What stands out at this site is a tryptophan on a strand, close to a phenylalanine: a greasy, aromatic patch in otherwise polar and charged surroundings. A binder here has to cover that patch and also satisfy the charges around it. The target is a DUF4258 domain-containing protein from Nitrososphaerota, and the sequence shown may be only one domain of it. The binder is a nanobody, a single antibody domain that makes contact mainly through three loops, CDR1 to CDR3. Every structure and every verdict below was computed; no laboratory measurement of affinity stands behind any of them.

Target sequence: MSSPKRYSIRLTRHARLRSQQRDISEKQIESIINSPIETVYDPREDNYKSYGLAIHPYTKNQAYLLIVHSKFNTAVWIISVMWTTKGILKRYGFSTI

Starting nanobody: EVQLQASGGGLVQPGGSLRLSCAASGISVRTNMMSWYRQAPGKQREVVATIIGRDFTEYQDSVEGRFTISRDMAKNTVYLQMNSLKPEDTAVYFCNAQSRFGDGGEYWGQGTQVTVSS

The two are predicted to dock like this:
């Protein structure tokens, strides 16, 4: 490990509660933030949306995980996290879906 | 130079209301993560309310439902409306801003004293 990350990852209280409610681990969030399939800017909410694949805790199959985030100071702030579908991702304007 | 000017504190009775203001210059309240913190005597400073992006807000459990953070973009000002005040809300309140493009852009205002006592 030659260089530290430029940004830390921090969860808002809301995102922490959502991750617990939806059985999404901080490790899954970190993995997707560090290597998202795609990230888009949402001008309506003035934030970023990233998605990736993660193992769903009940089905044990890969599923889409969406993360809402913004960068402030030296951190990426996680605003919300949720399991999602291809259809919903297309509505957010992701091009790789 | 970034300046955050907090005002609106004072002495009120339990059940009363106050509105704190944080006038910003040198940064935009629209693009920064804006927060109110408070520090009671002998206690650590704690976050009370935060507003991020367009409309995301969150609050400490003890104030949710009683306090509301908001912004006026035209005045470049952040507010904290504090209703149903309790003696436990007595503290110095501080305005905080963190810049969007993070290389250490965090700014603090001077505190404003809120005292809730009968």
């Amino acid at each position: 490990m030659s260089s530290p990350k430029r940004y830390s990852i921090r969860l808002t209280r809301h995102a922490r509660l959502r991750s617990q409610q939806r059985d999404i681990s901080e490790k899954q969030i970190e993995s997707i933030i560090n290597s998202p399939i795609e990230t888009v800017y949402d001008p309506r909410e003035d934030n970023y949306k990233s998605y990736g694949l993660a193992i769903h805790p009940y089905t044990k199959n890969q599923a889409y995980l969406l993360i809402v985030h913004s960068k402030f100071n030296t951190a990426v702030w996680i605003i919300s996290v949720m399991w999602t579908t291809k259809g919903i991702l297309k509505r957010y304007g992701f091009s790789t879906i | 130079e970034v300046q955050l000017q907090a005002s609106g504190g004072g002495l009120v009775q339990p059940g009363g209301s106050l509105r704190l203001s944080c006038a910003a210059s040198g940064i935009s309240v629209r693009t920064n993560m804006m927060s109110w913190y408070r520090q009671a005597p002998g206690k650590q400073r704690e976050v009370v309310a935060t507003i991020i992006g367009r409309d995301f807000t969150e609050y400490q459990d003890s104030v949710e439902g009683r306090f509301t953070i908001s912004r006026d973009m035209a005045k470049n000002t952040v507010y904290l409306q504090m209703n149903s005040l309790k003696p436990e809300d007595t503290a110095v309140y501080f305005c905080n801003a963190q810049s969007r493009f993070g290389d250490g852009g965090e700014y603090w205002g001077q505190g404003t004293q809120v005292t809730v006592s009968s």

Residues are numbered sequentially along each chain, not by an antibody numbering scheme. On the target, the aromatic pair is Phe72 and Trp77. In the starting model, the nanobody's Met33 (CDR1) lay against both, and Ile52 (CDR2) against Phe72. Phe56 (CDR2) packed on target Thr12, His14 and Ile79. Charges did the rest: binder Glu58 and Asp61 met target Arg13, binder Arg54 sat by target Glu45, and binder Arg100 (CDR3) formed a salt bridge with target Asp46. CDR3 also ran along target Asn73, held partly by backbone hydrogen bonds.

The first variant, F101H + G105W, changed two CDR3 residues at the edge of the contact. Phe101 only grazed target Lys71 and Asn73, and Gly105 only grazed Asn73. Together the replacements were predicted to be severely harmful, and the model no longer placed the nanobody with any confidence. Tryptophan is far larger than glycine, so crowding is a plausible cause, but the pair cannot be separated. The starting design remained the running best.

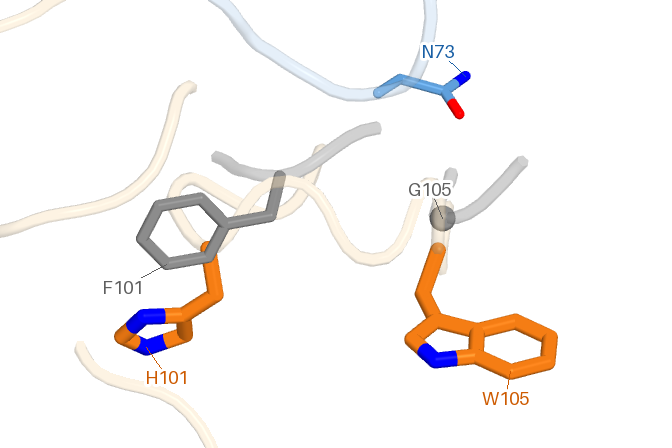
Close-up of F101H + G105W beside target Asn73, with the old side chains in gray, the new ones in orange and the target in blue. Only one of the repeated predictions is pictured each time, with dashes for its possible hydrogen bonds; a bond that most other predictions lack is treated as absent in the text.

Next came F101Q alone, again replacing the phenylalanine that lightly touched Lys71 and Asn73. It was predicted to be harmless, neither better nor worse than the running best, which stayed in place. Gln101 held no lasting contact with the target. The old side chain had probably contributed little in this model, so little was lost with it.

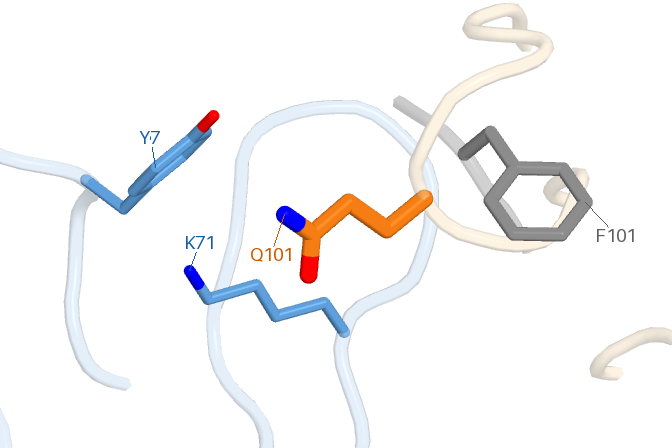
Close-up of F101Q, with target residues Tyr7 and Lys71.

N32A moved to CDR1, where Asn32 brushed the target's Phe72. This replacement was predicted to be helpful, and it was carried forward as the new running best. Ala32 kept the same light touch on Phe72, while binder Arg100 no longer packed against that ring. The contacts do not account for the gain; one possible reason is that a small nonpolar side chain suits the neighborhood of an aromatic ring better than a polar one.

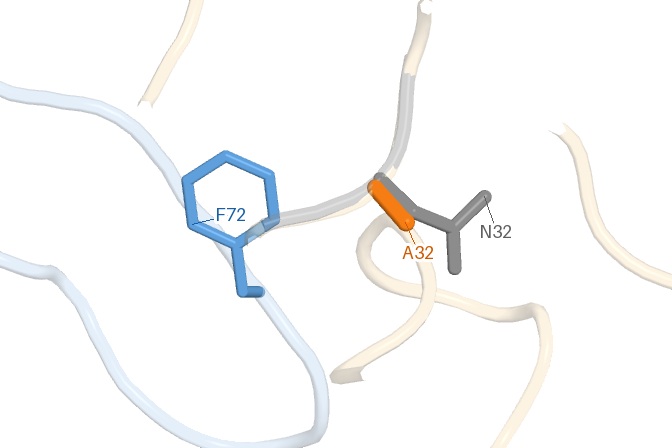
Close-up of N32A, with target residue Phe72.

G105L returned to the CDR3 glycine that lightly touched Asn73. The prediction was severely harmful, and the replacement was dropped. Leu105 even gained a hydrogen bond from its backbone to Asn73, so the listed contacts do not explain the loss. The bulk of leucine, where glycine has no side chain at all, is a reasonable suspect.

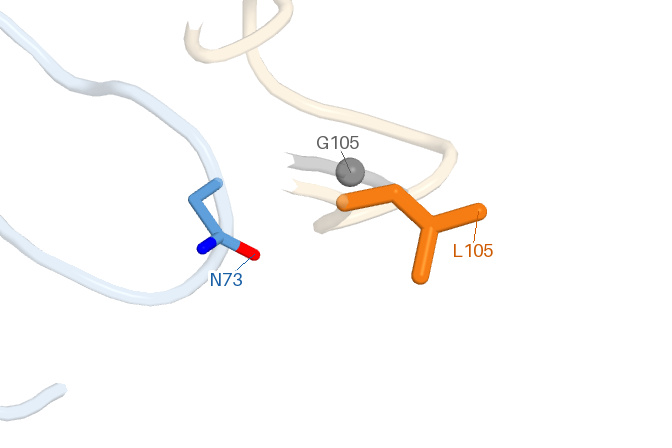
Close-up of G105L, with target residue Asn73.

F101Y + G105D changed both CDR3 positions again. In the running best's model, Phe101 was more engaged than at the start: it packed on target Tyr7 and Lys71 and shared a backbone-to-backbone hydrogen bond with Lys71. Gly105 still only touched Asn73. As a pair, these replacements were predicted to be harmful, and the running best stood. Tyr101 hydrogen-bonded to target Tyr48 but gave up its predecessor's contacts, while Asp105 gained a backbone hydrogen bond to Asn73. Losing the hold on Lys71 may have mattered, though either replacement could be to blame.

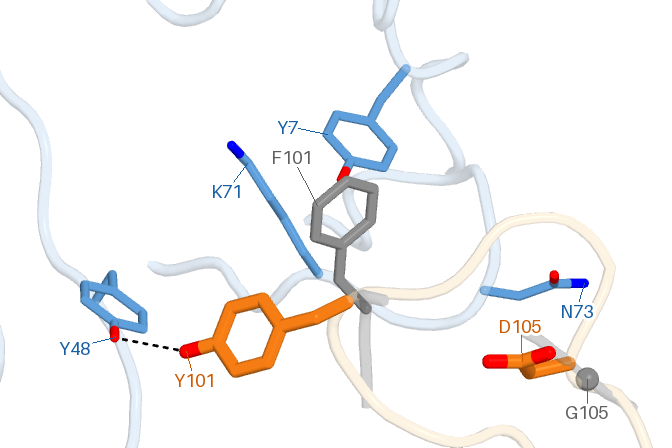
Close-up of F101Y + G105D, with target residues Tyr7, Tyr48, Lys71 and Asn73.

G105K tried a long, positively charged side chain in place of the same glycine, with its slight touch on Asn73. It too was predicted to be harmful, and was not kept. Lys105 touched Asn73 as lightly as glycine had. With the contact unchanged, the added size of the side chain is again the simplest guess.

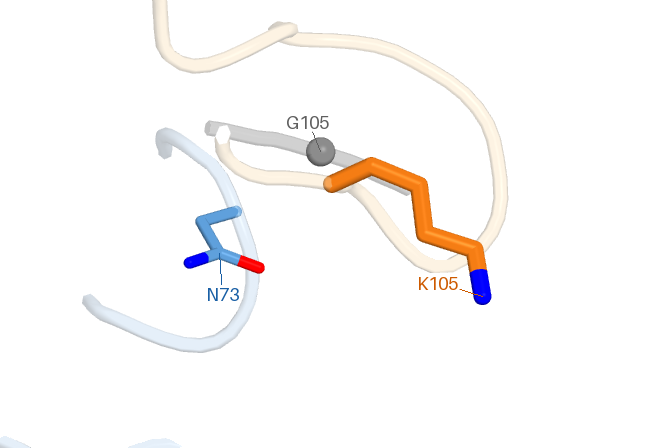
Close-up of G105K, with target residue Asn73.

T31L + R54Q paired a CDR1 replacement with one in CDR2. Thr31 grazed Phe72. Arg54 did much more: its side chain hydrogen-bonded to the backbone of target Arg44, and it both packed on Glu45 and paired with it backbone to backbone. The combination was predicted to be harmful, leaving the running best unchanged. Gln54 kept its contacts with Glu45 but lost the hydrogen bond to Arg44, and Leu31 lightly touched Asp46 as well as Phe72. Glutamine carries no positive charge to set against Glu45, which may be part of the cost, but T31L could share the blame.

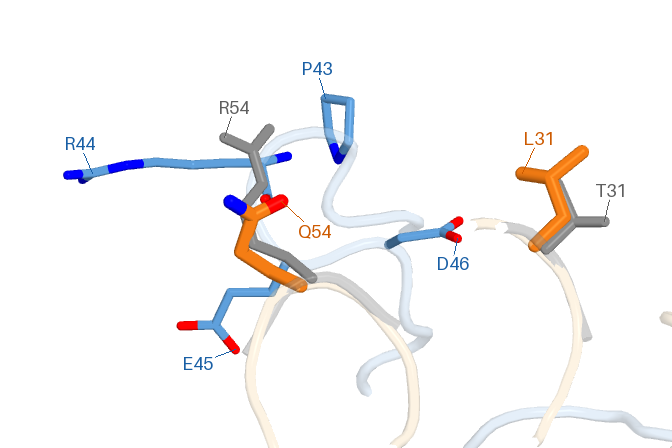
Close-up of T31L + R54Q, with target residues Pro43, Arg44, Glu45 and Asp46.

Q98I replaced a polar CDR3 residue that packed on Asn73. This variant was predicted to be harmful, and Gln98 was retained. Ile98 still packed on Asn73 and added Phe72, so the loss did not come from fewer contacts. Perhaps a polar side chain is simply the better partner for a polar asparagine.

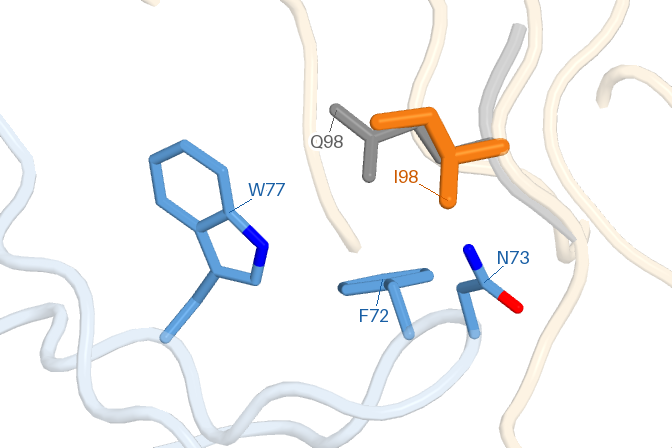
Close-up of Q98I, with target residues Phe72, Asn73 and Trp77.

F56G + F101Y altered two phenylalanines at once. Phe56 packed on Thr12, His14 and Ile79; Phe101 packed on Tyr7 and Lys71 and paired with Lys71 through the backbone. The two replacements together were predicted to be severely harmful, and the model found no trustworthy placement for the nanobody. Glycine leaves nothing to fill the space of an aromatic ring, which fits the result, although this variant alone cannot assign the blame.

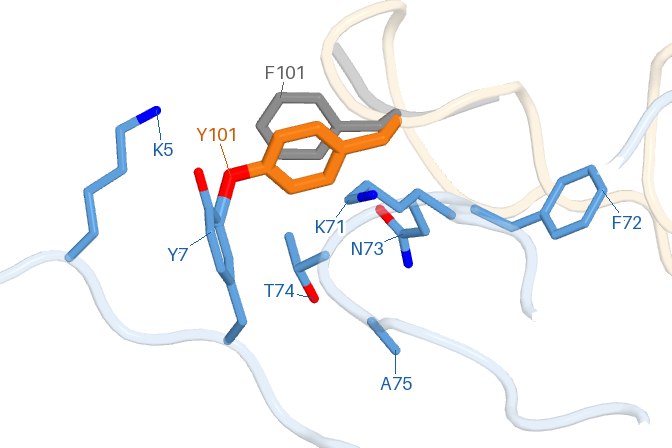
Close-up of F101Y from the F56G + F101Y variant, with target residues Lys5, Tyr7, Lys71, Phe72, Asn73, Thr74 and Ala75.

S99A + G102D stayed in CDR3. Ser99 formed a backbone-to-backbone hydrogen bond with Asn73, and Gly102 touched that residue lightly. Together these replacements were predicted to be harmless, with no real change, so the running best was kept. Ala99 preserved the hydrogen bond, Asp102 had no lasting contact, and Arg100 packed on Phe72 once more. A bond made by the backbone need not depend on the serine side chain, which probably explains why alanine was tolerated.

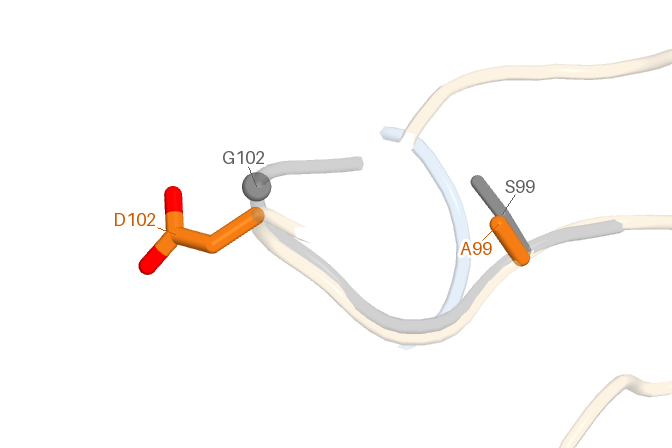
Close-up of S99A + G102D; no target residue is close enough to be drawn.

E58Q was a subtle replacement in CDR2, almost the same shape without the charge. Glu58 packed on Thr12 and Arg13, and its side chain hydrogen-bonded to the backbone of Arg13 and His14. The prediction was harmful, and Glu58 stayed. Gln58 still packed on Thr12 and bonded to the backbone of Arg13, but its packing on Arg13 and its bond to His14 were gone. A neutral side chain also gives up the attraction between glutamate and the positively charged arginine, a likely part of the cost.

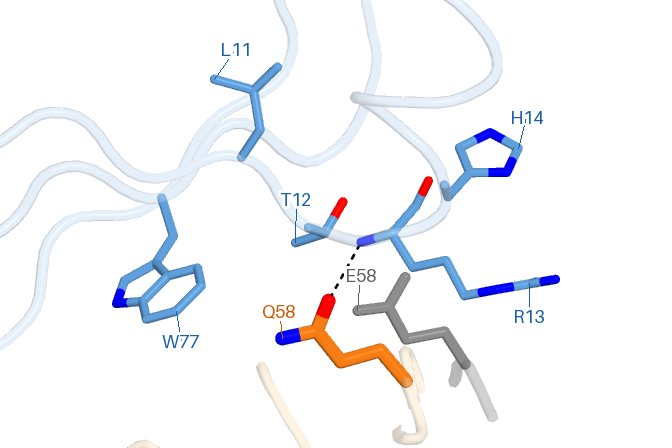
Close-up of E58Q, with target residues Leu11, Thr12, Arg13, His14 and Trp77.

F56T tested Phe56 by itself, trading its packing on Thr12, His14 and Ile79 for a much smaller side chain. It was predicted to be severely harmful and was rejected. Thr56 barely reached Ile79. Nearby, Ile52 gained packing on Trp77, but Arg54 lost both its packing on Glu45 and its backbone pairing with it. Threonine is probably too small to fill the place of the ring.

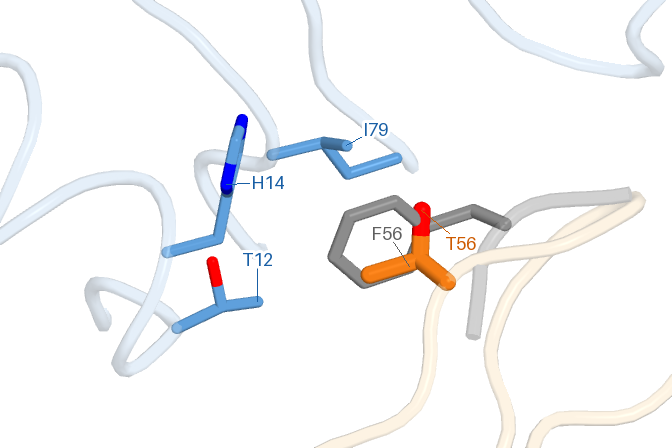
Close-up of F56T, with target residues Thr12, His14 and Ile79.

F56D put a negative charge at the same position, again in place of the ring that covered Thr12, His14 and Ile79. This replacement was also predicted to be severely harmful, and the running best held. No reliable placement emerged for the variant. A small charged side chain is a poor stand-in for a large greasy one, and that is the likeliest reason.

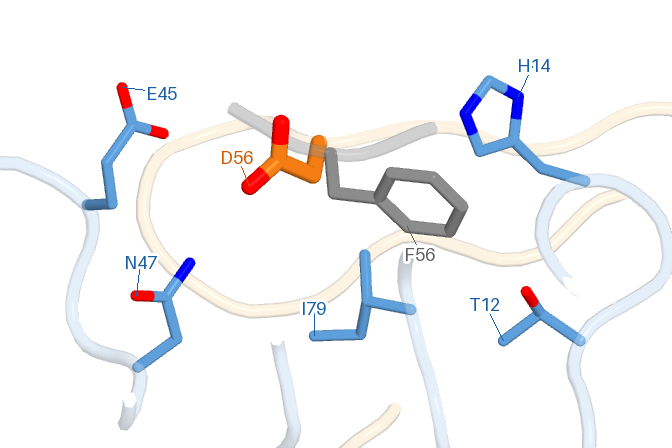
Close-up of F56D, with the variant laid onto the earlier design's pose and target residues Thr12, His14, Glu45, Asn47 and Ile79.

F101A + D103T went back to CDR3. Phe101 packed on Tyr7 and Lys71 and paired with Lys71 through the backbone, while Asp103 had no steady contact with the target. The pair was predicted to be helpful and became the new running best. Ala101 kept all of those contacts despite its small size, and Thr103 remained out of contact. The contacts therefore show what was preserved, not why the prediction improved, and the credit cannot be divided between the two.

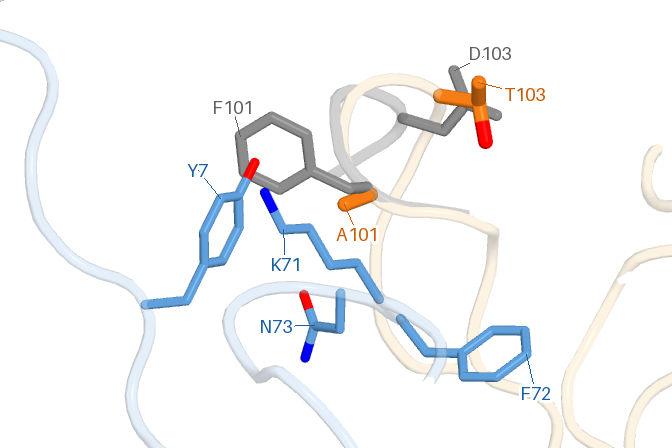
Close-up of F101A + D103T, with target residues Tyr7, Lys71, Phe72 and Asn73.

F56S + A101F removed the CDR2 phenylalanine, with its packing on Thr12, His14 and Ile79, and restored the one in CDR3, where Ala101 packed on Tyr7 and Lys71 and paired with Lys71. The verdict was severely harmful, so neither replacement was kept. Phe101 recovered those contacts and added Thr74, but Ser56 had no lasting contact. Extra packing in CDR3 evidently did not make up for the whole change, and the missing ring at position 56 is the natural suspect.

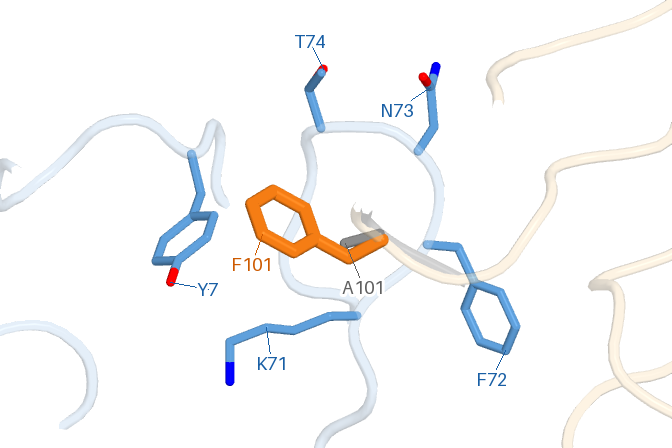
Close-up of A101F from the F56S + A101F variant, with target residues Tyr7, Lys71, Phe72, Asn73 and Thr74.

T31V replaced the CDR1 threonine that grazed Phe72 with a side chain of similar size but no polar group. It was predicted to be harmless, and the running best was left as it was. Val31 grazed Phe72 in just the same way. At so light a contact, the difference in polarity probably counts for little.

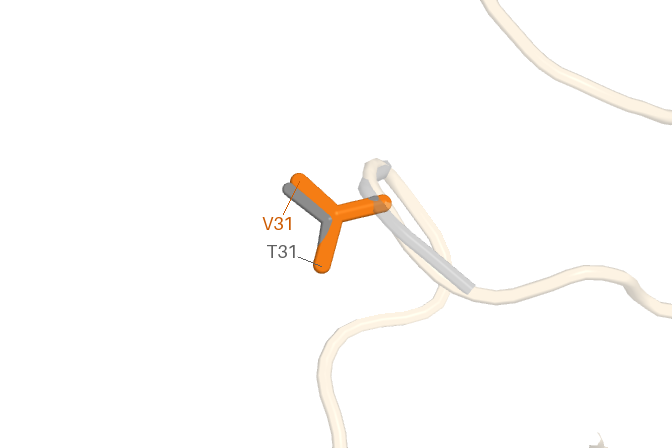
Close-up of T31V; no target residue is close enough to be drawn.

M33I + S99P changed the residue covering Phe72 and Trp77 together with the one whose backbone paired with Asn73. These replacements were predicted to be severely harmful, and the running best survived. The nanobody settled in a different pose: Ile33 packed on Thr12, His14 and Ile79, while Pro99 merely touched Thr12. Proline is rigid and restricts the backbone, which may have disturbed CDR3, but M33I could have contributed just as well.

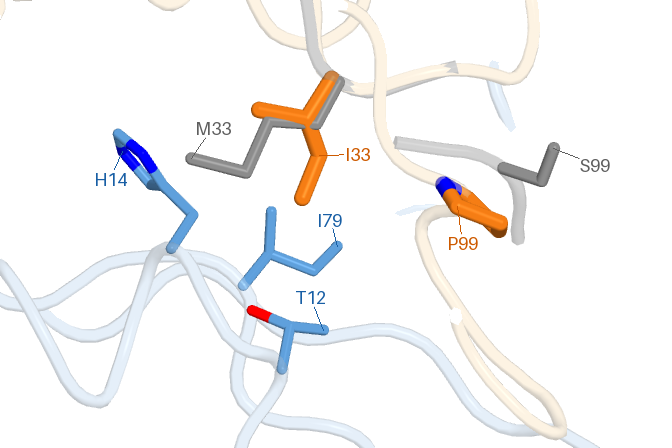
Close-up of M33I + S99P, with the old binder laid onto the new pose and target residues Thr12, His14 and Ile79.

D55S altered a CDR2 residue that had no steady contact with the target. It was predicted to be helpful, and it was carried forward as the running best. Ser55 formed a hydrogen bond with target Glu45. The replacement also removed a negative charge from the vicinity of that glutamate, so less repulsion is a plausible second benefit.

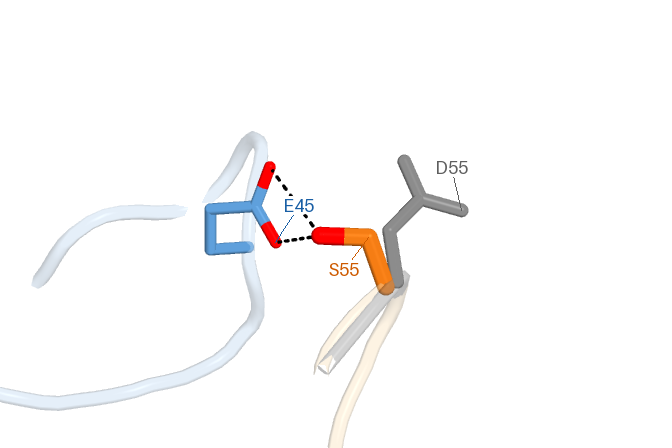
Close-up of D55S, with target residue Glu45.

R54K exchanged one positive side chain for another. Arg54 packed on Arg44 and Glu45 and paired with Glu45 through the backbone. The replacement was predicted to be harmless, with no gain to justify carrying it forward. Lys54 repeated every one of those contacts. Keeping the positive charge beside Glu45 is the likely reason so little changed.

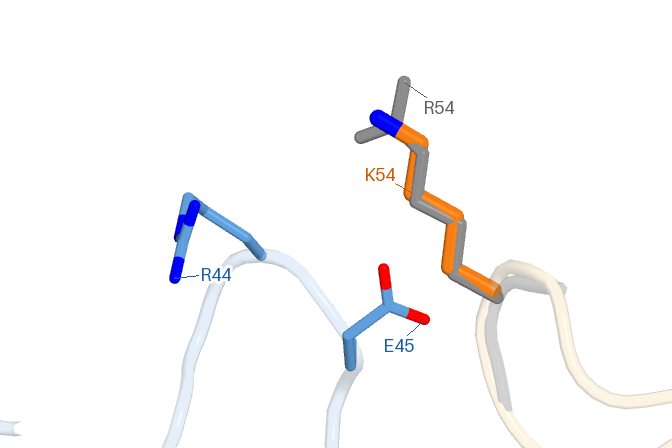
Close-up of R54K, with target residues Arg44 and Glu45.

That was the last variant, so the design carrying D55S is the overall best. It combines N32A, F101A, D103T and D55S, and is predicted to be far better than the starting nanobody.

Final nanobody: EVQLQASGGGLVQPGGSLRLSCAASGISVRTAMMSWYRQAPGKQREVVATIIGRSFTEYQDSVEGRFTISRDMAKNTVYLQMNSLKPEDTAVYFCNAQSRAGTGGEYWGQGTQVTVSS

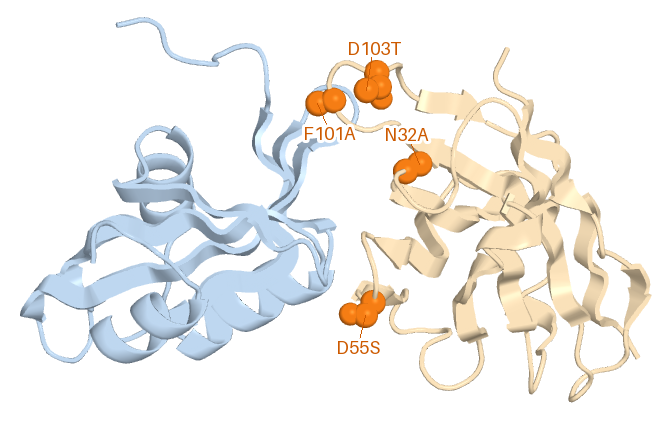
The whole final complex, with the target in pale blue, the binder in pale orange and the side chains that differ from the start shown as orange spheres.

For this target, the predictions favor a binder that fills the greasy surface and matches the charges around it. Position 56 matters most clearly: it wants a large aromatic side chain over Thr12, His14 and Ile79. Threonine and aspartate each failed there alone, and glycine and serine failed in pairs. Met33 and Ile52 cover the aromatic patch in the final model, though neither was tested by itself.

Around that core, charge should be complementary. Position 58 favors glutamate near Arg13, and even neutral glutamine was worse. Position 54 favors a positive side chain near Glu45: lysine matched arginine, while glutamine appeared only in a harmful pair. At position 55, near the same glutamate, a small polar serine was preferred to an acid. Asp61 with Arg13 and Arg100 with Asp46 form salt bridges in the final model, but neither binder residue was varied.

In CDR3, the safest course is to keep glycine at 105, since leucine and lysine each did harm alone, and tryptophan and aspartate did so in pairs. Glutamine suits position 98 better than isoleucine. Position 99 works through its backbone, so alanine was tolerated, while proline is best avoided, with the caution that it was tried only alongside M33I. Position 101 does not seem to need a large side chain: alanine kept the contacts, though its benefit cannot be separated from that of D103T. In CDR1, alanine is favored at 32, and valine is acceptable at 31.